# Fitting an antibody to the helices of SdhE

How do you grip a surface that mixes small, nonpolar side chains with long, charged ones? That is the problem posed by SdhE, an FAD assembly factor from Gammaproteobacteria. Along one helix, alanine and glycine lie close to glutamate, glutamine and arginine, and a neighbouring loop offers backbone groups as well.

The target sequence is: MLELDLLLEPFVRQRYAQLDAQTQALYRRLLDCEDQQLFDWFLKKQPVPDTELAAMVGEIQLFQRERELNR

The starting antibody Fv is: VH: EVQLVQSGAEVKKPGESLKISCKGSGYTSTNYWDGWVRQMPGKGLEWMGIIYPGNSDTRYSPSFQGQVTISADKSISTAYLQWSSLKASDTAMYYCARSSLDAIFFHFWGQGTLVTVSS VL: DIVMTQSPDSLAVSLGERATINCKSSQSLSLEGMVVSLLAWYQQKPGQPPKLLIYWAYIRASGVPDRFSGSGSGTDFTLTISSLQAEDVAVYYCQQGINKRLTFGQGTKVEIK

Computed backbone of the complex, before any changes:
């Protein structure tokens, strides 16, 4: 899904390689979710039921917010 | 395994300068935030500031802005906390702490550096 | 700055009983568009550095026993120790991280009754 790819690509490019192995695994687990779930969480801002996935979504959202503020 | 090792205890007189250090090991990237936390004798935790060594982005608590200098040398994974002129009220335990995430949660803590400032 | 107020200041609980610590922020700890709260809990045992217990309000840090849990959202958060053990004698702090300007609560001392 193009909207998700555009959202996630900056995080993968700029942060992923520097994360510890546990956090990288959590990101990969997030990507295993259905595109509609990811769309609902990131774009519709719906609650994430799994606490670890919620934390990963929060980290990506903070990255996006910080990047926008530093333009 | 990530470890933060702080420089040793200091006994100083008012008016003297001081620079204490926090060296990280077991970490290969510069994508982390290092923070300094003060704990006065018998008191709670006070956040002093954080630094992102990758670009030296430094953020201070309003209570400590202009009172200390936070700096880093990313080539040796070391953060610094510095006073130009110590006061007796600077007597405290100083902790460094590290977050590897943009949400600042300090997963790693140094052992603390006790600074005593007395005549 | 966002003020973090803990209650109670001190708490005495019998071994094996539940301890509950509350933390209230002066502003919401969820940024617009975020699904979680920027709230952490730390434990500091006598003579030791602080240790992260809970982050993102709910998530136990590595190695933290199951008896520790976090709950709450918005401005009201709770740390619960479901069955107090002797090694849980410590001061507990909440911490917020909105806009990377951190503040700690004043601390809650937990003792055995």
């Amino acid at each position: 899904m193009l909207e998700l790819d555009l959202l996630l690509e900056p995080f993968v490019r700029q942060r992923y390689a520097q994360l510890d192995a546990q956090t990288q695994a959590l990101y990969r687990r997030l990507l295993d979710c259905e595109d509609q779930q990811l769309f609902d969480w990131f774009l519709k801002k719906q609650p994430v039921p799994d606490t670890e996935l919620a934390a990963m979504v929060g980290e990506i959202q903070l990255f996006q917010r910080e990047r926008e503020l530093n333009r | 395994e990530v470890q933060l090792v702080q420089s040793g205890a200091e006994v100083k007189k008012p008016g003297e300068s001081l620079k204490i250090s926090c060296k990280g090991s077991g970490y290969t990237s510069t994508n982390y935030w290092d923070g300094w936390v003060r704990q006065m004798p018998g008191k709670g935790l006070e956040w002093m500031g954080i630094i992102y060594p990758g670009n030296s982005d430094t953020r201070y608590s309003p209570s400590f802005q202009g009172q200390v200098t936070i700096s880093a040398d990313k080539s040796i994974s070391t953060a610094y906390l510095q006073w130009s002129s110590l006061k007796a009220s600077d007597t405290a335990m100083y902790y460094c702490a590290r977050s590897s995430l943009d949400a600042i949660f300090f997963h790693f803590w140094g052992q603390g550096t006790l600074v005593t400032v007395s005549s | 700055d966002i003020v973090m107020t803990q209650s109670p200041d001190s708490l005495a609980v019998s071994l094996g009983e539940r301890a509950t610590i509350n933390c209230k922020s002066s502003q919401s700890l969820s940024l617009e568009g975020m699904v979680v709260s920027l709230l952490a809990w730390y434990q500091q045992k006598p003579g030791q550095p602080p240790k992260l217990l809970i982050y993102w309000a709910y998530i136990r840090a590595s190695g933290v026993p199951d008896r520790f849990s976090g709950s709450g959202s918005g401005t009201d958060f709770t740390l619960t120790i479901s069955s107090l053990q002797a090694e849980d004698v410590a001061v507990y702090y909440c911490q917020q991280g909105i806009n990377k300007r951190l503040t700690f609560g004043q601390g809650t001392k937990v003792e055995i009754k």

All structures and binding effects here are computed, and none has been tested experimentally. Binder residues carry HC or LC, for heavy or light chain, and are numbered sequentially along each chain; all other residues belong to SdhE. Each variant is built on and compared with the reference, the best design so far.

## 1. HC p.Asp102Ser / LC p.Ile98Val

Does binding drop with these mutations? No, it is predicted to hold steady, and the reference stays.

In CDR-H3, HC Asp102 forms a salt bridge with Arg15 and a backbone hydrogen bond to Glu59. Serine keeps only the hydrogen bond, hinting that the bridge is dispensable. LC position 98 makes no steady contact either way.

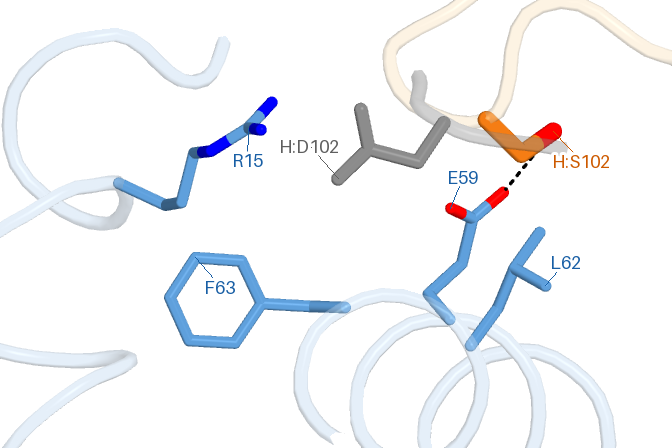
HC p.Asp102Ser near Arg15 and Glu59, with the old side chain gray, the new one orange and target residues blue. Only one of the repeated predictions is pictured each time, with dashes for its possible hydrogen bonds; the text goes by what most predictions agree on, which may be fewer bonds.

## 2. LC p.Trp56Arg

Is this mutation favourable or unfavourable? Strongly unfavourable, by prediction.

LC Trp56, in CDR-L2, lies against Ala55, Gly58 and Glu59. With arginine, no reliable binding arrangement emerges. A broad ring probably covers this flat stretch of helix in a way that a flexible, charged chain cannot.

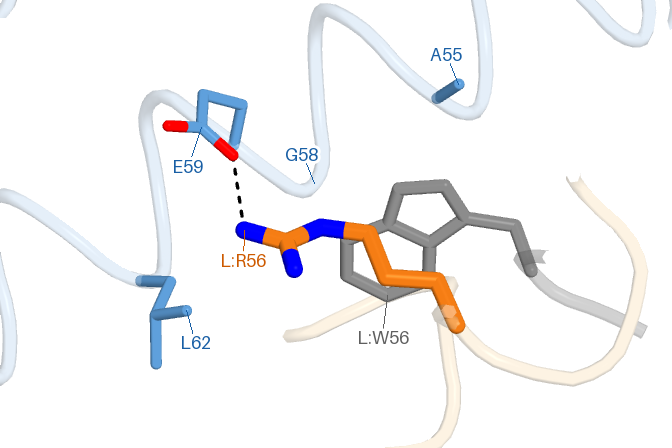
LC p.Trp56Arg beside Ala55, Gly58 and Glu59.

## 3. LC p.Gly33Glu

What does this mutation do to binding? Predicted binding improves, and the variant becomes the reference.

LC Gly33, in CDR-L1, offers only a backbone hydrogen bond to Gln61. Glutamate keeps it and adds a salt bridge with Arg65, the likely source of the gain. Next door, LC Met34 picks up contact with Gly58.

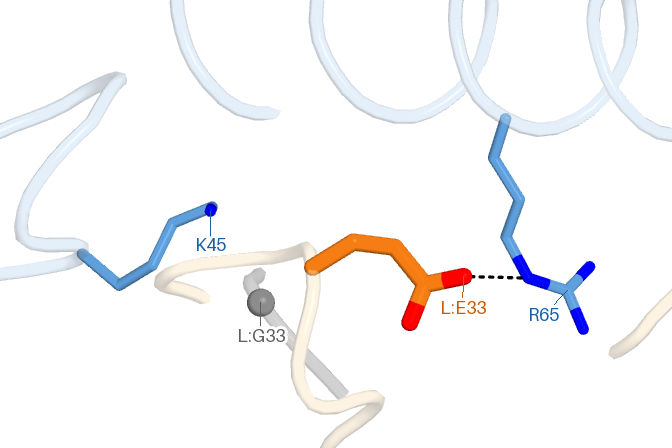
LC p.Gly33Glu with Lys45 and Arg65.

## 4. LC p.Val36Tyr

Say we put tyrosine here: gain, loss or no real change? A predicted loss.

LC Val36, in CDR-L1, only grazes Ala54 and Gly58. Tyrosine rests on Ala54 and hydrogen-bonds to the Val48 backbone. Meanwhile, HC Asp102 loses its bridge to Arg15 and its hydrogen bond to Glu59, though it is unclear whether this explains the decline.

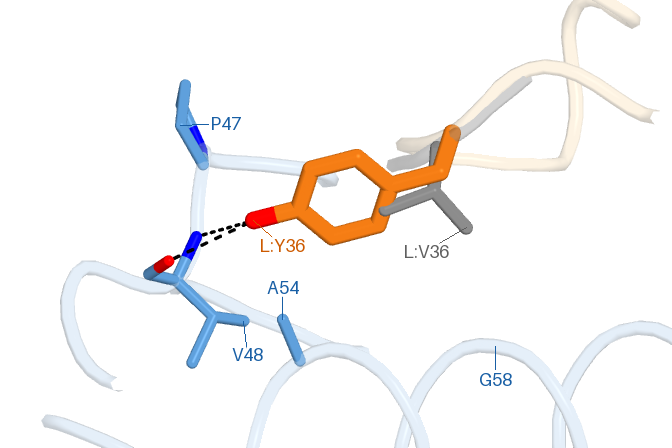
LC p.Val36Tyr among Val48, Ala54 and Gly58.

## 5. HC p.Asp102Gly

Does this mutation leave binding unchanged? No, modelled binding goes down.

Glycine removes a negative charge from near Glu59 and Glu66, but gives up the Arg15 bridge and the Glu59 hydrogen bond, merely brushing Arg15 and Leu62. Since the serine variant managed without the bridge, the lost hydrogen bond or a floppier loop seems the likelier cost.

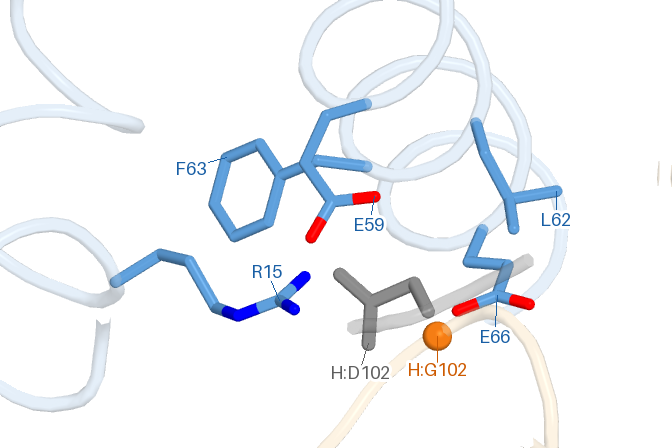
HC p.Asp102Gly with Arg15, Glu59, Leu62 and Glu66.

## 6. LC p.Leu38Val / p.Lys100Tyr

Does binding drop with this pair? Yes, the prediction falls sharply.

In the reference, LC Leu38 in CDR-L1 touches Leu62, and LC Lys100 in CDR-L3 pairs with Glu66. The variant finds no convincing fit. Shortening the leucine, removing the charge, or both could be responsible.

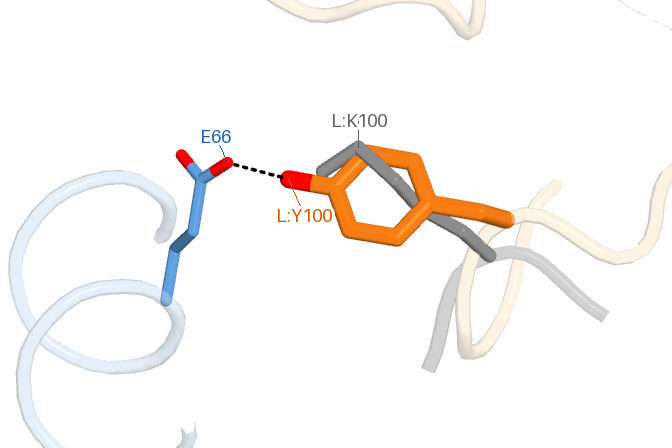
LC p.Lys100Tyr beside Glu66.

## 7. HC p.Leu101Phe / LC p.Val36Pro

Is this combination favourable or unfavourable? It is computed to be very unfavourable.

HC Phe101, in CDR-H3, contacts Glu59 as leucine did, and LC Pro36 sits against Ala54. But the antibody shifts on the target, bringing LC Glu32 and LC Met34 to Lys45. The bulkier ring or proline's constrained backbone may force that move.

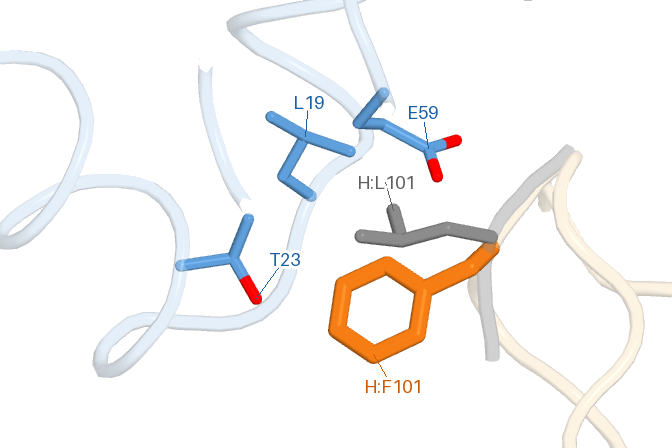
HC p.Leu101Phe with Leu19, Thr23 and Glu59.

## 8. LC p.Glu33Tyr / p.Asn99Trp

How do these aromatics affect binding? It is expected to suffer.

LC Tyr33 keeps the backbone bond to Gln61 and lies against Gln61 and Arg65, but cannot form the salt bridge. In CDR-L3, LC Asn99 hydrogen-bonds to Arg65, whereas tryptophan finds no lasting contact. Together, the losses suggest that Arg65 prefers polar partners.

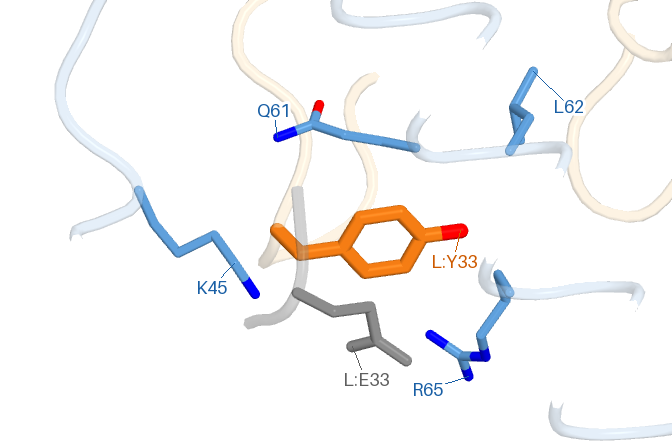
LC p.Glu33Tyr near Gln61, Leu62 and Arg65.

## 9. LC p.Ile59Leu

Say we swap these isomers: gain, loss or no real change? A loss, in the prediction.

LC Ile59, in CDR-L2, nestles against Thr51 and Ala55. Leucine retains Ala55 but trades Thr51 for Glu52. Although HC Arg59 gains a salt bridge to Glu66, isoleucine's branching close to the backbone apparently suits this patch better.

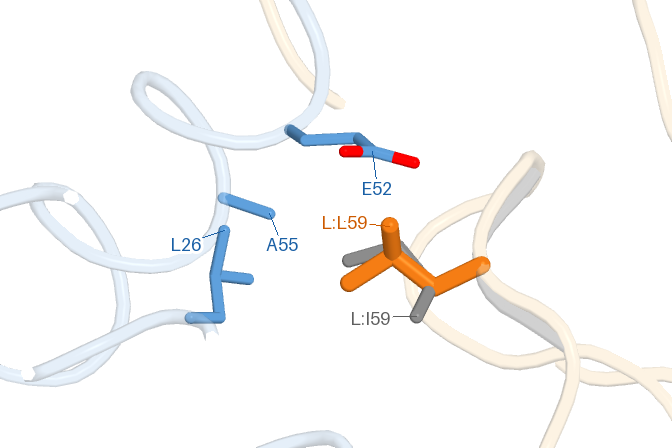
LC p.Ile59Leu near Leu26, Glu52 and Ala55, with the old binder superimposed on the new pose.

## 10. LC p.Val36Leu / p.Ile59Tyr

Does this pair leave binding unchanged? No, predicted binding falls steeply.

Both side chains grow near the same part of the helix, where LC Val36 skims Ala54 and LC Ile59 meets Thr51 and Ala55. No dependable complex results. Crowding is plausible, but the blame cannot be divided.

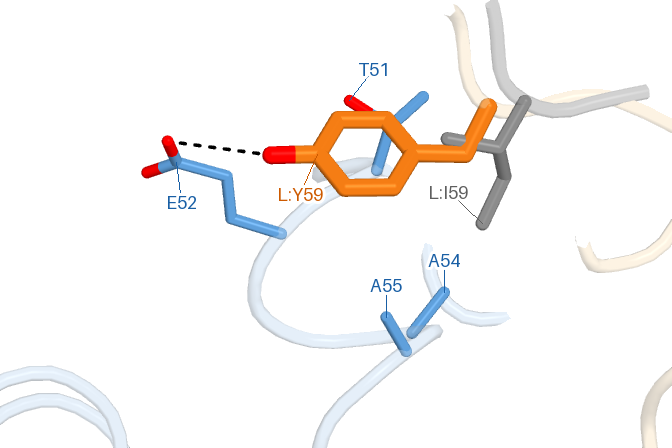
LC p.Ile59Tyr with Thr51, Glu52, Ala54 and Ala55.

## 11. LC p.Val35Ile / p.Ile59Tyr

Does binding drop here? Yes, it is predicted to weaken.

LC Val35, in CDR-L1, touches Lys45 and makes a backbone hydrogen bond to Gln61; isoleucine contacts Val48 instead. LC Tyr59 leaves Thr51 and Ala55 for Leu26, Glu52 and a hydrogen bond to Gln22. HC Ser29 and HC Ala103 also lose hydrogen bonds, so the new contacts seem a poor exchange.

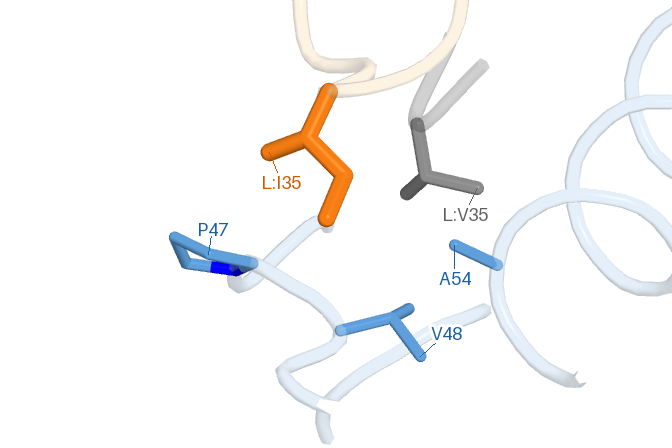
LC p.Val35Ile near Pro47, Val48 and Ala54, with the old binder superimposed on the new pose.

## 12. HC p.Tyr52Ser / LC p.Met34Trp

Are these mutations favourable or unfavourable? The prediction is unfavourable.

HC Tyr52, in CDR-H2, gives up only a glancing contact with Gln18. LC Met34 spans Gly58, Gln61 and Leu62, while tryptophan misses Gly58, and nearby CDR-L1 contacts with Arg65 and Lys45 disappear. Flexible methionine may follow the helix better, though the HC mutation could also contribute.

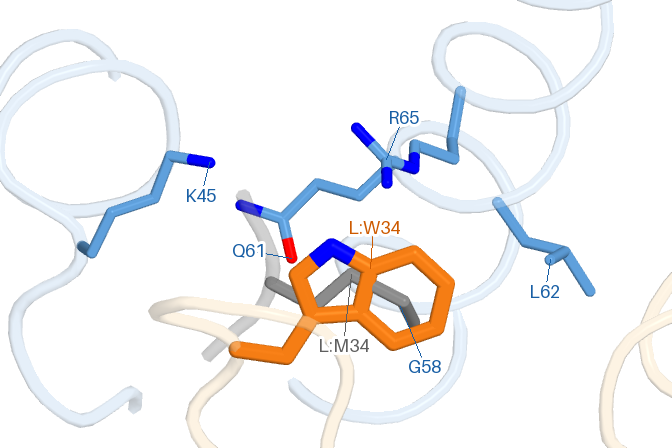
LC p.Met34Trp with Gly58, Gln61 and Leu62.

## 13. HC p.Asn31Leu / p.Leu101Ile

What effect does this pair have? Computed binding improves, and both mutations enter the reference.

In CDR-H1, HC Asn31 hardly reaches Arg15 and Gln18, whereas leucine settles against both. HC position 101 switches from Glu59 to Arg15. HC Asp102 loses its salt bridge and backbone hydrogen bond, but also moves clear of Glu66. Nonpolar packing along arginine's long side chain may help compensate.

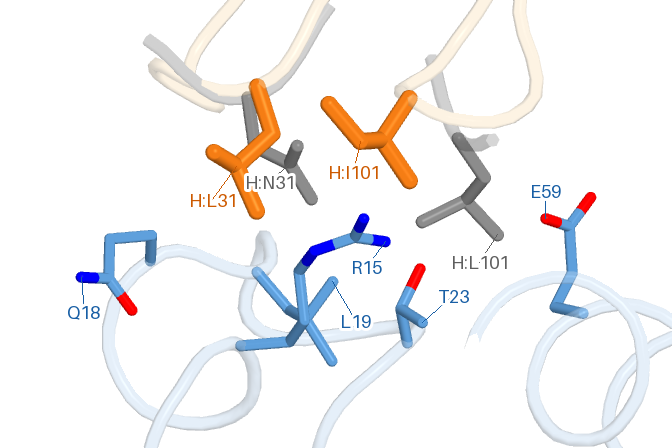
HC p.Asn31Leu / p.Leu101Ile near Arg15, Gln18 and Glu59.

## 14. LC p.Val35Thr / p.Val36Tyr

Say we change both valines: gain, loss or no real change? A predicted gain, and both are carried forward.

At LC position 35, threonine gives up valine's packing on Lys45, Val57 and Gln61, but keeps the backbone bond to Gln61 and adds a side-chain hydrogen bond to it. LC Tyr36 again reaches Ala54 and the Val48 backbone. Tyrosine alone was unfavourable in variant 4, so its value may depend on the threonine or the intervening HC mutations.

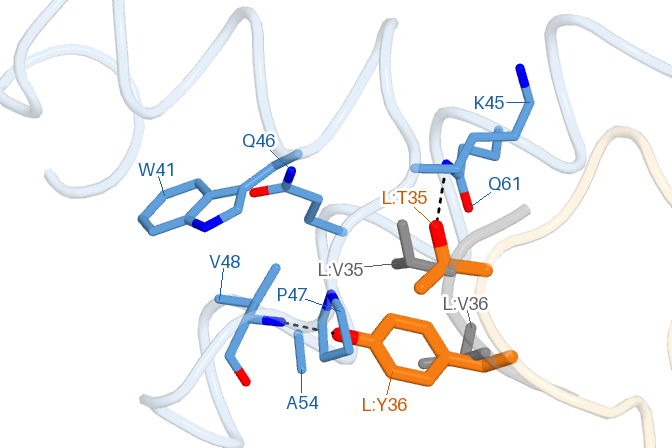
LC p.Val35Thr / p.Val36Tyr with Lys45, Val48, Ala54 and Gln61.

## 15. HC p.Leu31Asn

Does this reversion leave binding unchanged? Yes, essentially unchanged in the prediction, so leucine stays.

Asparagine keeps contact with Gln18 but lets go of Arg15. HC Ile101 gains a backbone hydrogen bond to Arg15, while LC Lys100 loses its Glu66 bridge. Leucine thus looks optional, which points tentatively to HC Ile101 behind the gain in variant 13.

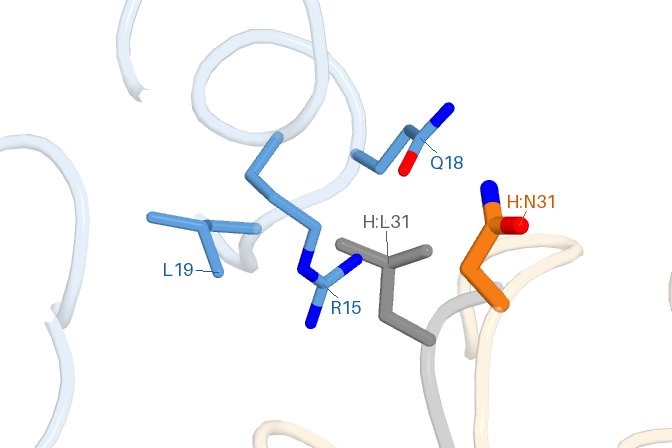
HC p.Leu31Asn beside Arg15, Gln18 and Leu19.

## 16. LC p.Tyr58His / p.Asn99Asp

Does binding drop with these changes? No, modelled binding stays about level, and neither is kept.

LC Asp99 replaces asparagine's hydrogen bond to Arg65 with a salt bridge. In CDR-L2, histidine loses the faint contacts of LC Tyr58 with Val48, Thr51 and Ala54. The effects may cancel, or another acid may add little with LC Glu33 already on Arg65.

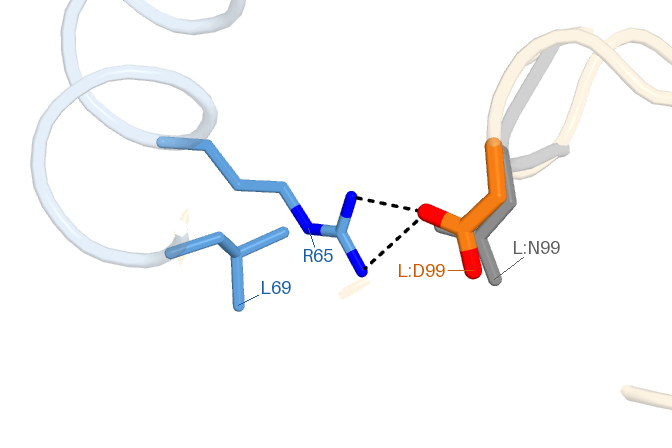
LC p.Asn99Asp near Arg65 and Leu69.

## 17. LC p.Thr35Ile

Is this mutation favourable or unfavourable? It is predicted to be severely unfavourable.

Isoleucine lacks the hydroxyl through which LC Thr35 bonds to Gln61, and no credible docking remains. Valine lacks it too yet was tolerated earlier, so isoleucine's extra bulk probably matters as well.

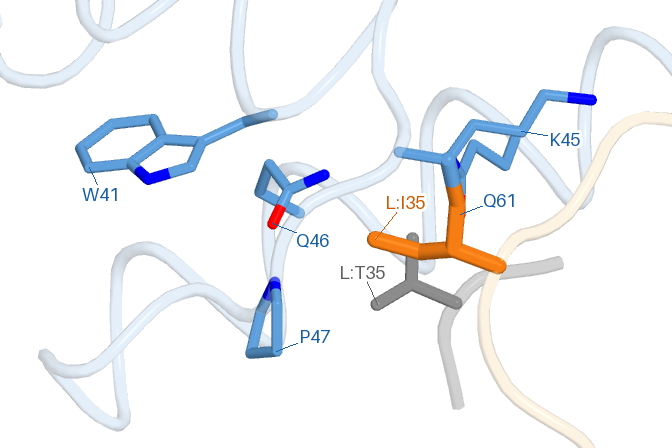
LC p.Thr35Ile with Trp41, Lys45 and Gln61.

## What SdhE asks of a binder

The best design is variant 14, which has a confidently modelled interface and is predicted to bind far better than the start. It carries HC p.Asn31Leu / p.Leu101Ile and LC p.Gly33Glu / p.Val35Thr / p.Val36Tyr.

Its sequence is: VH: EVQLVQSGAEVKKPGESLKISCKGSGYTSTLYWDGWVRQMPGKGLEWMGIIYPGNSDTRYSPSFQGQVTISADKSISTAYLQWSSLKASDTAMYYCARSSIDAIFFHFWGQGTLVTVSS VL: DIVMTQSPDSLAVSLGERATINCKSSQSLSLEEMTYSLLAWYQQKPGQPPKLLIYWAYIRASGVPDRFSGSGSGTDFTLTISSLQAEDVAVYYCQQGINKRLTFGQGTKVEIK

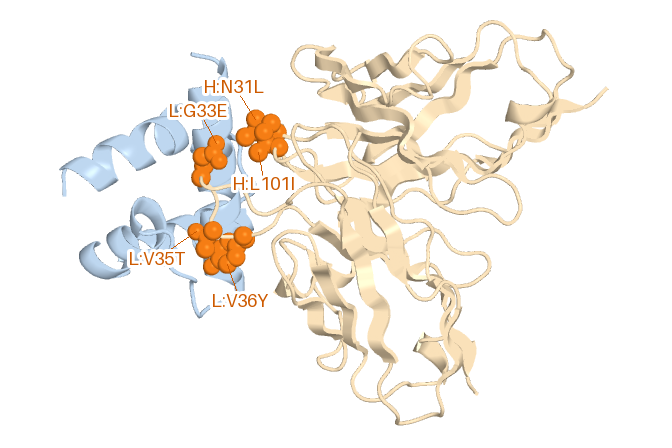
The final complex, with SdhE pale blue, the binder pale orange and side chains that differ from the start as orange spheres.

The predictions favour close nonpolar coverage of the helix: the broad ring of LC Trp56 over Ala55 and Gly58, branched LC Ile59 on Ala55, and flexible LC Met34 against Gln61 and Leu62. Around that patch they favour polar partners, with LC Glu33 and LC Asn99 at Arg65 and small LC Thr35 at Gln61. LC Tyr36, reaching the Val48 backbone, is favoured only in combination. At Arg15, packing from HC Ile101 appears sufficient without a salt bridge, and HC position 31 accepts leucine or asparagine.

They disfavour arginine at LC 56, isoleucine at LC 35, leucine at LC 59 and glycine at HC 102. On the weaker evidence of paired mutations, they also argue against aromatics at LC 33, 34, 59 and 99 or HC 101, proline or leucine at LC 36, and replacing LC Leu38 and LC Lys100 together.